Redesigning an antibody Fv against the helical face of a phasin domain-containing protein

The target is a phasin domain-containing protein from an unclassified Erythrobacter, and the binder is an antibody Fv with a heavy chain (HC) and a light chain (LC). The site is a helical surface rich in leucine and alanine, dotted with a few polar and charged groups. That poses a mixed problem. The binder must cover a broad, greasy and rather shallow surface, yet any polar group it buries needs a partner. Both the structures and the outcomes described below are computational predictions, not measurements, so binding in an experiment could differ.

Target sequence: MSALPPDDMRRLRQSAFAARHPIDSMIERWQAIAANSANVAKLAGLKDATSLHHPDAFVAALDQASEWQRELAWQGVEDIEALVQSGMAALDVLHARGQDPQVPAIALWRELDAAQRSVMTMLEAL

Starting binder, both chains: VH: QVQLQQSGGGLVQPGGSMKIFCAASGFNFSNHGMDWVRQSPEKGLEWVAEIFPAWLGSETYYAESVKGRFTITRDDSKSRMSLQMNSLRAEDTGIYYCSGPVNFATYWGQGTTVTVSS VL: DIQLTQTPLSLPVSLGDQASISCRSSQSLEGFVFWIWLHWYLQKPGQSPKLLIYKADNKASGVPDRFSGSGSGTDFTLKISSVEAEDLGVYFCSQFYKEWTFGGGTKLEIK

Here is the predicted structure of the unmutated complex.
């Protein structure tokens, strides 16, 4: 595991965004989203879980982003976390009601992957 | 700030019909399943109906006591769900809450009173 | 249906007392995704329920530190370390492992 580039983290920590939001917590939450997406992919029977977005790429994108993009990414992380929680709950409810959770796990994985890609695309827009 | 704002309700005769509404703001409504729960002095809190998000086909589920009489629907473009209640009985009297997301019920509406009486 | 049994039904306290409420489930509430689907709510008079504790032991946003949840399997407990006046009301446990069901409630009230 390589360390994050020092210049990326220094600028980000000095930003107005960092004064309002706990940056290191945001990075940890992004990592947790990626881990939960991989677990959903496993429940879905997907062999190659290529939806994982590396935290280094996320930090680099945040560092290069405008303050407006950073605020949108913060909201995106919150929205994806909510989707993980309610989506996992729905899998559990359906399983308890006797349904095979694999089909809804595929649907959840697609939603999570699309949401993560949307945040990255937004951060990387000029 | 998350809000679930309810509307509708009131007095209705047995056998009648009524529709109640729940409008959501402050979160991504379309991603989440939602529920109706009712409360009466006799039965306490009682789950009524549930609608799953569109990514799960907007599937609906009903308590046995209301199946065939009640219909839950959602309009994600308006962040709103509704409960159509037909063939109402005295036993349906109570305060109806919308609640979500499914399983957590983090958010609750303010409640809508439905009274079924002659 | 999964039955939830709360004890006690009424809990008279003095302000500053510790309070403890029990919820017992007719079956395990650990789900397929290894989460425990037991939640605690407070309903004050004239208000809708508010989430206090989710997944047995996690405090909901804005819930004071004096509230804590514990338990696993079929036996769960809500504790209030030092009761304040704003804590008075009816406490419900609920499970959403299958059809959503609720405990009968525990009324926390002043002696």

Residues are numbered sequentially along each chain. In the starting model, HC W55 covered the target's L83, G87, A107, L108 and E111, while HC H32 packed against A82 and S86 and hydrogen-bonded to S86. HC E50 formed a salt bridge with R97. On the other side, LC F32 sat among L43, H95 and P101, and LC V33, W35 and W37 lined the stretch from Q85 to D92. Each design below was compared with the parent sequence, meaning the best one so far.

1. The first design joined HC N31S in CDR-H1 to LC F32R in CDR-L1. It ranked far lower than the parent sequence, which stayed unchanged. HC N31 had packed on the target's L83, and LC F32 had packed on L43, H95 and P101 while its backbone hydrogen-bonded to D92. Neither replacement was placed with confidence. Arginine's charge probably suited that greasy pocket poorly, but the pair cannot be separated.

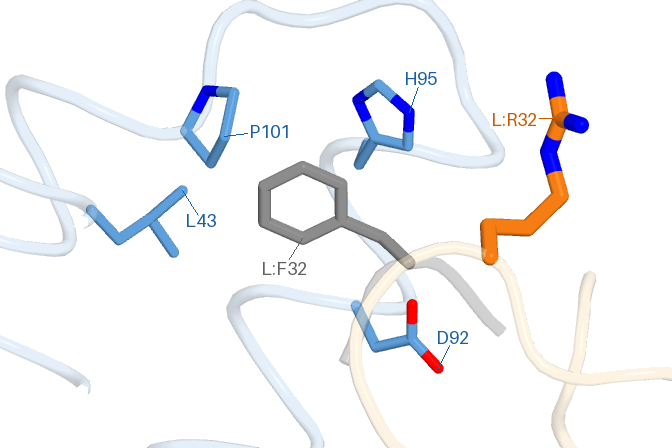
LC F32R, with the old side chain in gray, the new one in orange and the target's L43, D92, H95 and P101 in blue. Here and below, any dashes link polar atoms that lie close in one sampled model; the text follows the consensus of the predictions, so the two can differ.

2. Next came HC L56F in CDR-H2 with LC Y97K in CDR-L3. Predicted binding was weaker, so neither mutation was kept. HC F56 still packed on the target's L94 but exchanged P104 for A90. LC K97 made only marginal contact with A96, where Y97 had packed, and neighboring LC K98 lost that alanine too. Lysine offers less greasy surface than tyrosine, which may have contributed, though the design does not show which mutation mattered more.

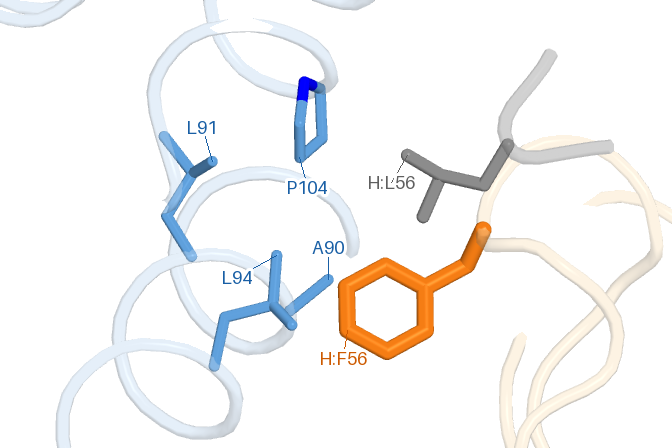
HC L56F beside the target's A90, L91, L94 and P104.

3. This design carried HC H32L in CDR-H1 and LC G31S in CDR-L1. It was a far poorer predicted binder, and the parent sequence stood. HC L32 still packed on the target's A82 but lost both the packing and the hydrogen bond to S86. LC S31 gained packing and a hydrogen bond with D92, while LC F32 gave up its backbone hydrogen bond to that same aspartate. Leucine cannot hydrogen-bond through its side chain, which may explain part of the drop.

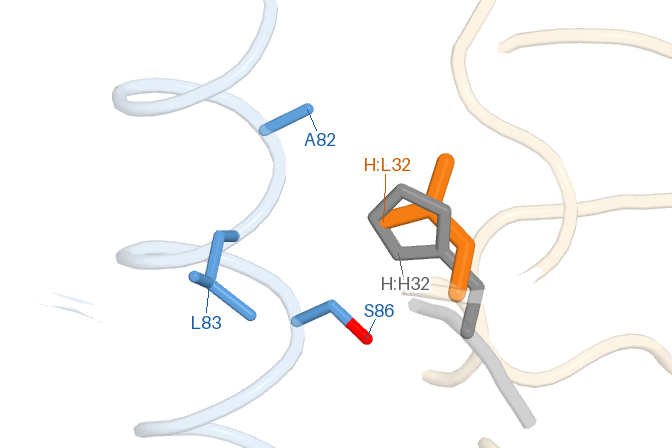
HC H32L beside the target's A82, L83 and S86.

4. HC G33P, also in CDR-H1, was tested alone. It ranked higher, and the mutation was carried forward. G33 had made no steady contact with the target, and P33 only grazed S86; HC L56 meanwhile lost its packing on L94. The contacts therefore do not account for the predicted gain. Proline is stiffer than glycine, so a steadier loop is one possibility.

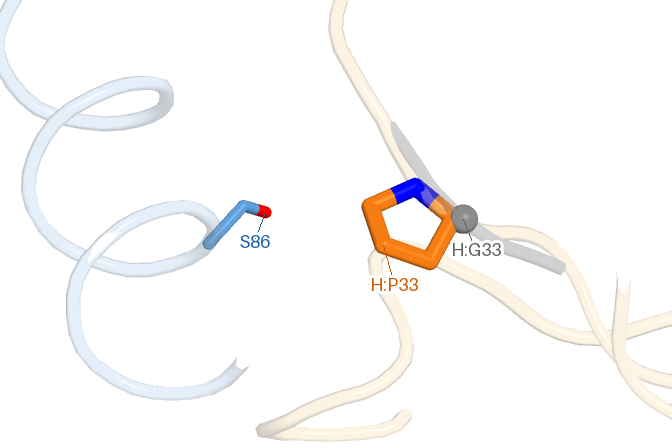
HC G33P beside the target's S86.

5. Two neighbors in CDR-L1 changed together, LC F32R and LC V33R. The pair was predicted to be strongly deleterious and was dropped. R32 kept packing on the target's D92 but lost L43, H95 and P101, as well as the backbone hydrogen bond to D92. V33 had packed on M88 and D92, and R33 held no steady contact. An attractive charge near D92 evidently did not make up for the lost greasy contact in this model.

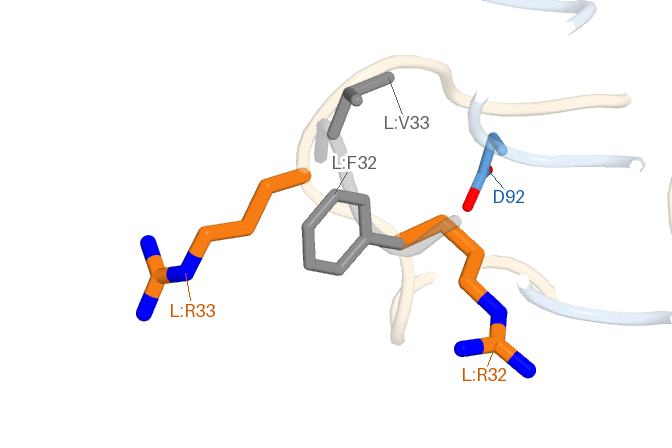
LC F32R and V33R near the target's D92, with the old binder laid onto the new pose.

6. Here LC F32T was paired with LC Y97L. Predicted affinity was far lower, and the parent sequence remained. L97 packed on the target's A96 just as Y97 had. T32, however, only brushed D92 and lost L43, H95 and P101. Threonine is smaller and more polar than phenylalanine, so the loss at position 32 is the likelier cause, although L97 was not tested alone.

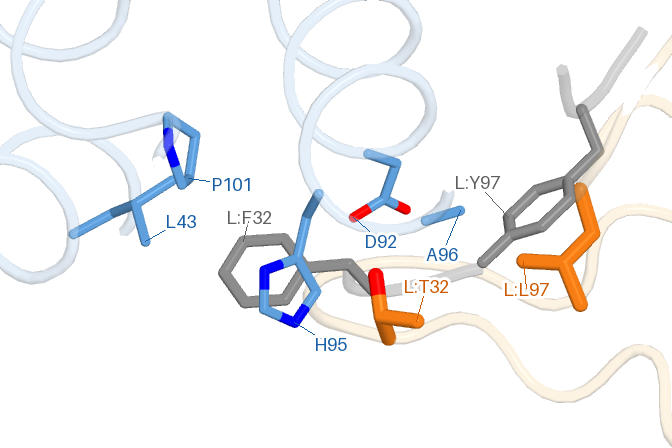
LC F32T and Y97L beside the target's L43, D92, H95, A96 and P101.

7. Two CDR-H2 mutations followed, HC F52I and HC W55Q. The design ranked far below the parent sequence and was set aside. F52 had packed on the target's L94, and W55 had covered L83, G87, A107, L108 and E111. Neither new side chain had a confident position. Glutamine is smaller and more polar than tryptophan, a poor match for so greasy a patch, but the share owed to F52I is unknown.

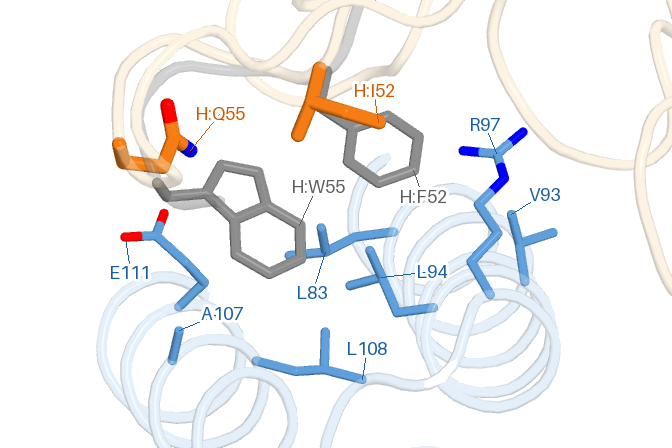
HC W55Q and F52I laid onto the earlier design's pose, with the target's L83, V93, L94, R97, A107, L108 and E111.

8. HC H32Y was examined as a single mutation. It was predicted to be highly deleterious and was not kept. In the parent sequence, H32 packed on the target's A82 and S86 and hydrogen-bonded to S86; Y32 could not be placed confidently at all. Tyrosine is aromatic and can hydrogen-bond, so its greater size may be what this spot could not accept.

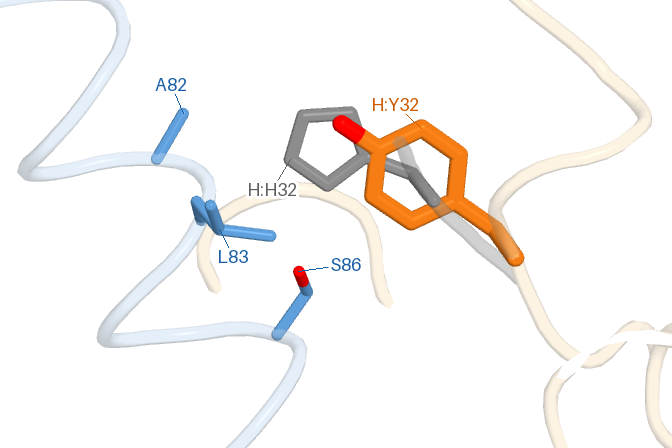
HC H32Y beside the target's A82, L83 and S86.

9. HC N31Y in CDR-H1 was combined with HC W55H in CDR-H2. This was a much poorer predicted binder, and the parent sequence was retained. Y31 kept L83 of the target and added D79, while H55 was left with weak touches on L83, A107 and L108 in place of W55's broad packing. Histidine's smaller, more polar ring probably covered the leucines less well, though Y31 may also have played a part.

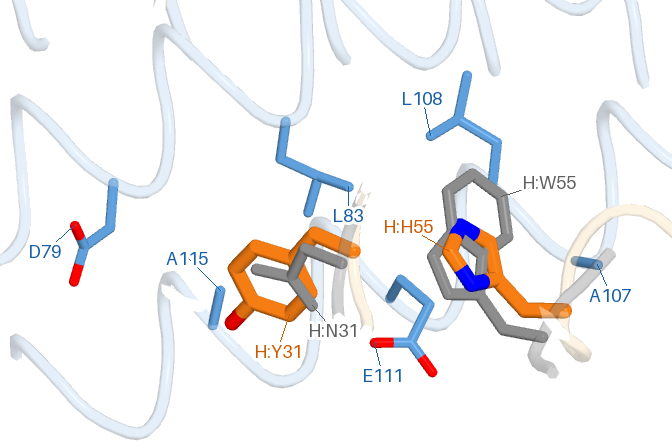
HC W55H and N31Y near the target's D79, L83, A107, L108, E111 and A115, with the old binder laid onto the new pose.

10. Two light-chain aromatics became arginines, LC W37R in the framework and LC Y97R in CDR-L3. Predicted binding was stronger, and both mutations joined the parent sequence. W37 had packed on the target's M88, A89 and D92 and hydrogen-bonded to D92; R37 formed a salt bridge with D92 instead. R97 still packed on A96. Pairing opposite charges at D92 is a reasonable explanation, but the two mutations were not tested apart.

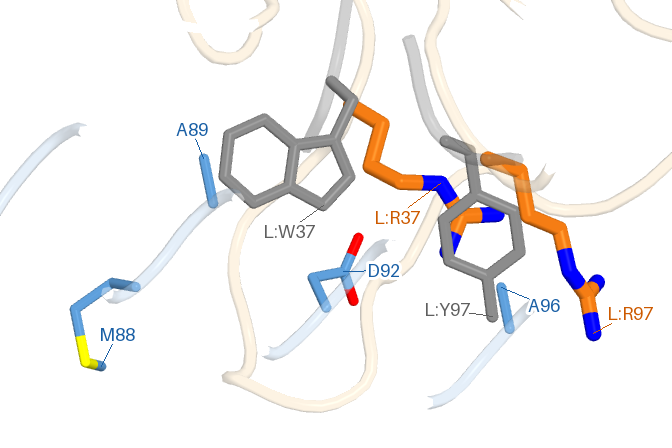
LC W37R and Y97R beside the target's M88, A89, D92 and A96.

11. HC H32A was joined by HC P101V in CDR-H3. The design ranked far lower and was discarded. H32 had packed on the target's A82 and S86 and hydrogen-bonded to S86, which also received a backbone hydrogen bond from P101. Neither replacement was modelled with confidence. Alanine's short, nonpolar side chain cannot replace what histidine did, but the effect of V101 remains unresolved.

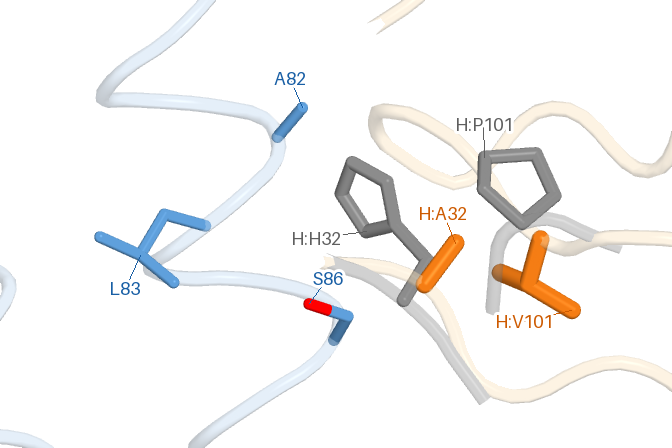
HC H32A and P101V beside the target's A82, L83 and S86.

12. HC H32Y came back in the updated parent sequence, this time with LC W35S in CDR-L1. Predicted affinity fell sharply, and neither mutation was kept. Y32 now packed on the target's A82 and S86 but lacked the hydrogen bond to S86. W35 had packed on Q85, M88 and A89, whereas S35 reached nothing steadily. Serine is too small to fill a tryptophan's place, yet Y32 had already ranked poorly by itself, so the cost of W35S is uncertain.

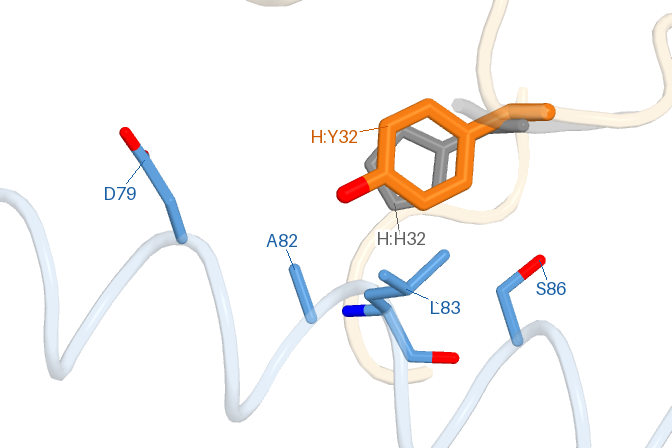
HC H32Y beside the target's D79, A82, L83 and S86.

13. HC W55F was made alone. It was predicted to be neutral, ranking about level with the parent sequence, and was not carried forward. F55 kept the packing on the target's L83, A107, L108 and E111 and gave up only G87. A large, greasy aromatic ring seems to be enough here, even without tryptophan's full size.

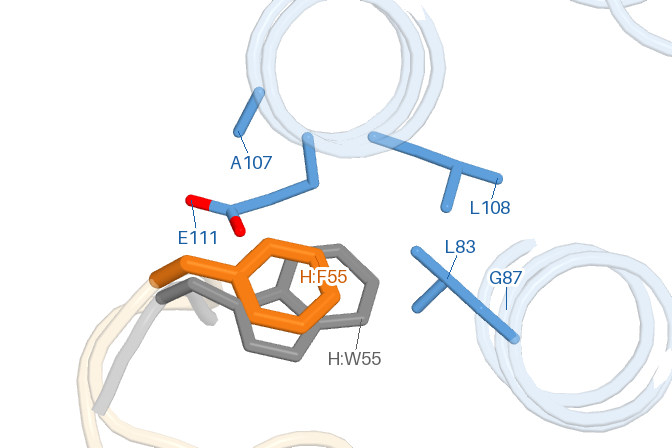
HC W55F beside the target's L83, G87, A107, L108 and E111.

14. HC N31H in CDR-H1 was paired with HC F104G in CDR-H3. The design was a better predicted binder, and both mutations were carried forward. H31 packed on the target's L83 as N31 had. F104 had only grazed Q85, and G104 had no steady contact, so little was given up there. Around them, LC F34 gained packing on M88 and a backbone hydrogen bond to D92, while LC R97 lost A96. The contacts do not show which mutation helped.

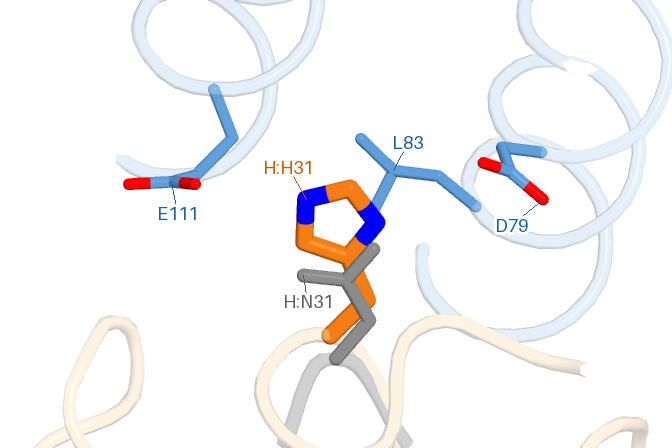
HC N31H beside the target's D79, L83 and E111.

15. HC V102P in CDR-H3 and LC G31D in CDR-L1 were tried together. This design ranked far lower, so the parent sequence stayed. The binder shifted on the target: P102 packed on V93, and D31 just touched H95. HC H32 lost its packing on A82 and its hydrogen bond to S86, and HC W55 lost L83. Losing those anchor contacts fits the result, but which mutation moved the binder is unclear.

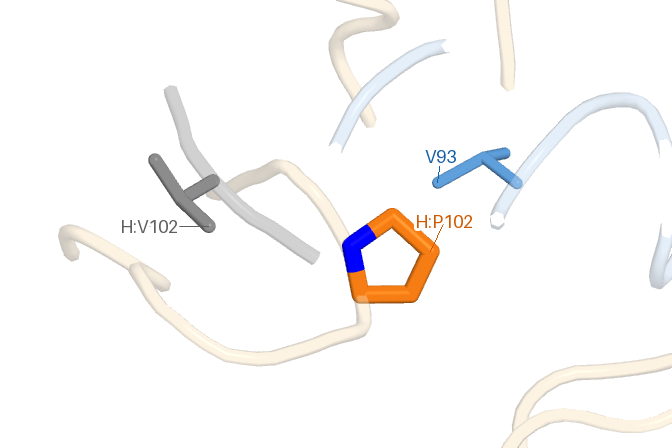
HC V102P near the target's V93, with the old binder laid onto the new pose.

16. LC F34G removed a whole side chain from CDR-L1. The outcome was neutral, about equal to the parent sequence, and F34 was retained. F34 had packed on the target's L43, M88, L91 and D92 and made a backbone hydrogen bond to D92; G34 had no steady contact. LC V33 gained packing on D92, and LC R37 regained its salt bridge there. Those gains may have offset the loss.

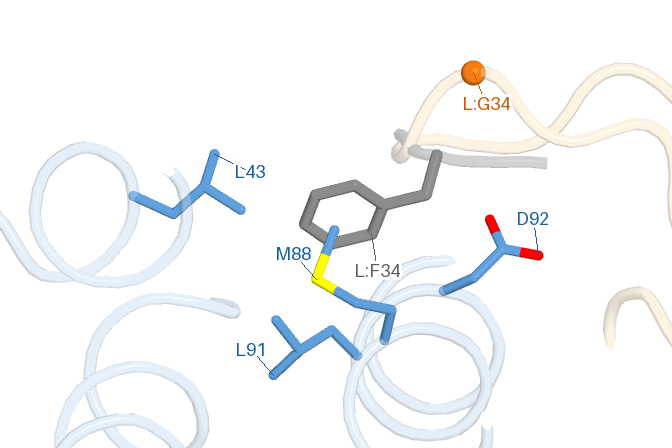
LC F34G beside the target's L43, M88, L91 and D92.

17. LC G31S was tested by itself. It ranked about the same as the parent sequence and was not adopted. S31 only skimmed the target's D92. LC R37 recovered its salt bridge with D92 and LC W35 packed on A89, but LC F32 lost its packing on D92, V33 its backbone hydrogen bond there, and F34 its packing on M88. A small polar side chain was tolerated, with gains and losses that may have roughly cancelled.

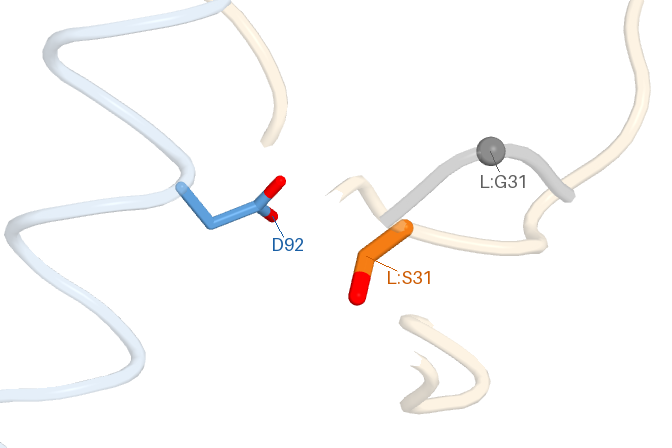
LC G31S near the target's D92, with the old binder laid onto the new pose.

The best-ranked design was therefore the parent sequence left by design 14, carrying HC N31H, G33P and F104G with LC W37R and Y97R. It ranked far higher than the starting binder.

Final binder, both chains: VH: QVQLQQSGGGLVQPGGSMKIFCAASGFNFSHHPMDWVRQSPEKGLEWVAEIFPAWLGSETYYAESVKGRFTITRDDSKSRMSLQMNSLRAEDTGIYYCSGPVNGATYWGQGTTVTVSS VL: DIQLTQTPLSLPVSLGDQASISCRSSQSLEGFVFWIRLHWYLQKPGQSPKLLIYKADNKASGVPDRFSGSGSGTDFTLKISSVEAEDLGVYFCSQFRKEWTFGGGTKLEIK

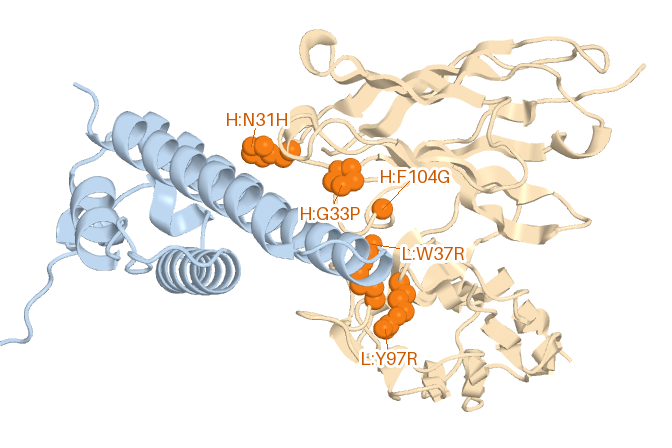
The whole final complex, with the target in pale blue, the binder in pale orange and the side chains that differ from the start as orange spheres.

What the predictions favor is a binder that covers the leucines with large aromatic rings and meets the polar groups with matched partners. HC 32 was the most demanding position. Histidine packed on A82 and hydrogen-bonded to S86, and every design with leucine, tyrosine or alanine there fell far behind; tyrosine did so even alone. HC 55 needs a broad aromatic over L83, A107 and L108. Phenylalanine matched tryptophan, while the designs with glutamine or histidine ranked far lower, each with a second mutation.

At LC 32, the predictions favor keeping phenylalanine. Arginine and threonine appeared only in designs that ranked far lower, always with partners, so the size of their own effect is unknown. LC W35 also looks worth keeping, on weaker evidence. LC 31 accepted serine, and LC 34 accepted even glycine, so broad contact alone does not mark a position as essential.

Charge helped only in some places. Arginine at LC 37 can pair with D92, and it entered with arginine at LC 97 in a better-ranked design. Yet that salt bridge was absent from the final model and came back in two designs that ranked no higher, so its value is uncertain. HC E50 paired with R97 in both the starting and final models, but was never varied. In CDR-H1, proline at HC 33 was favored by itself, and histidine at HC 31 was favored only together with glycine at HC 104.

The main things to avoid are small or polar replacements at HC 55 over the leucine-rich patch, any change that costs HC 32 its hydrogen bond to S86, and, with less certainty because it was tried only in combination, arginine in place of the greasy side chains at LC 32 and 33.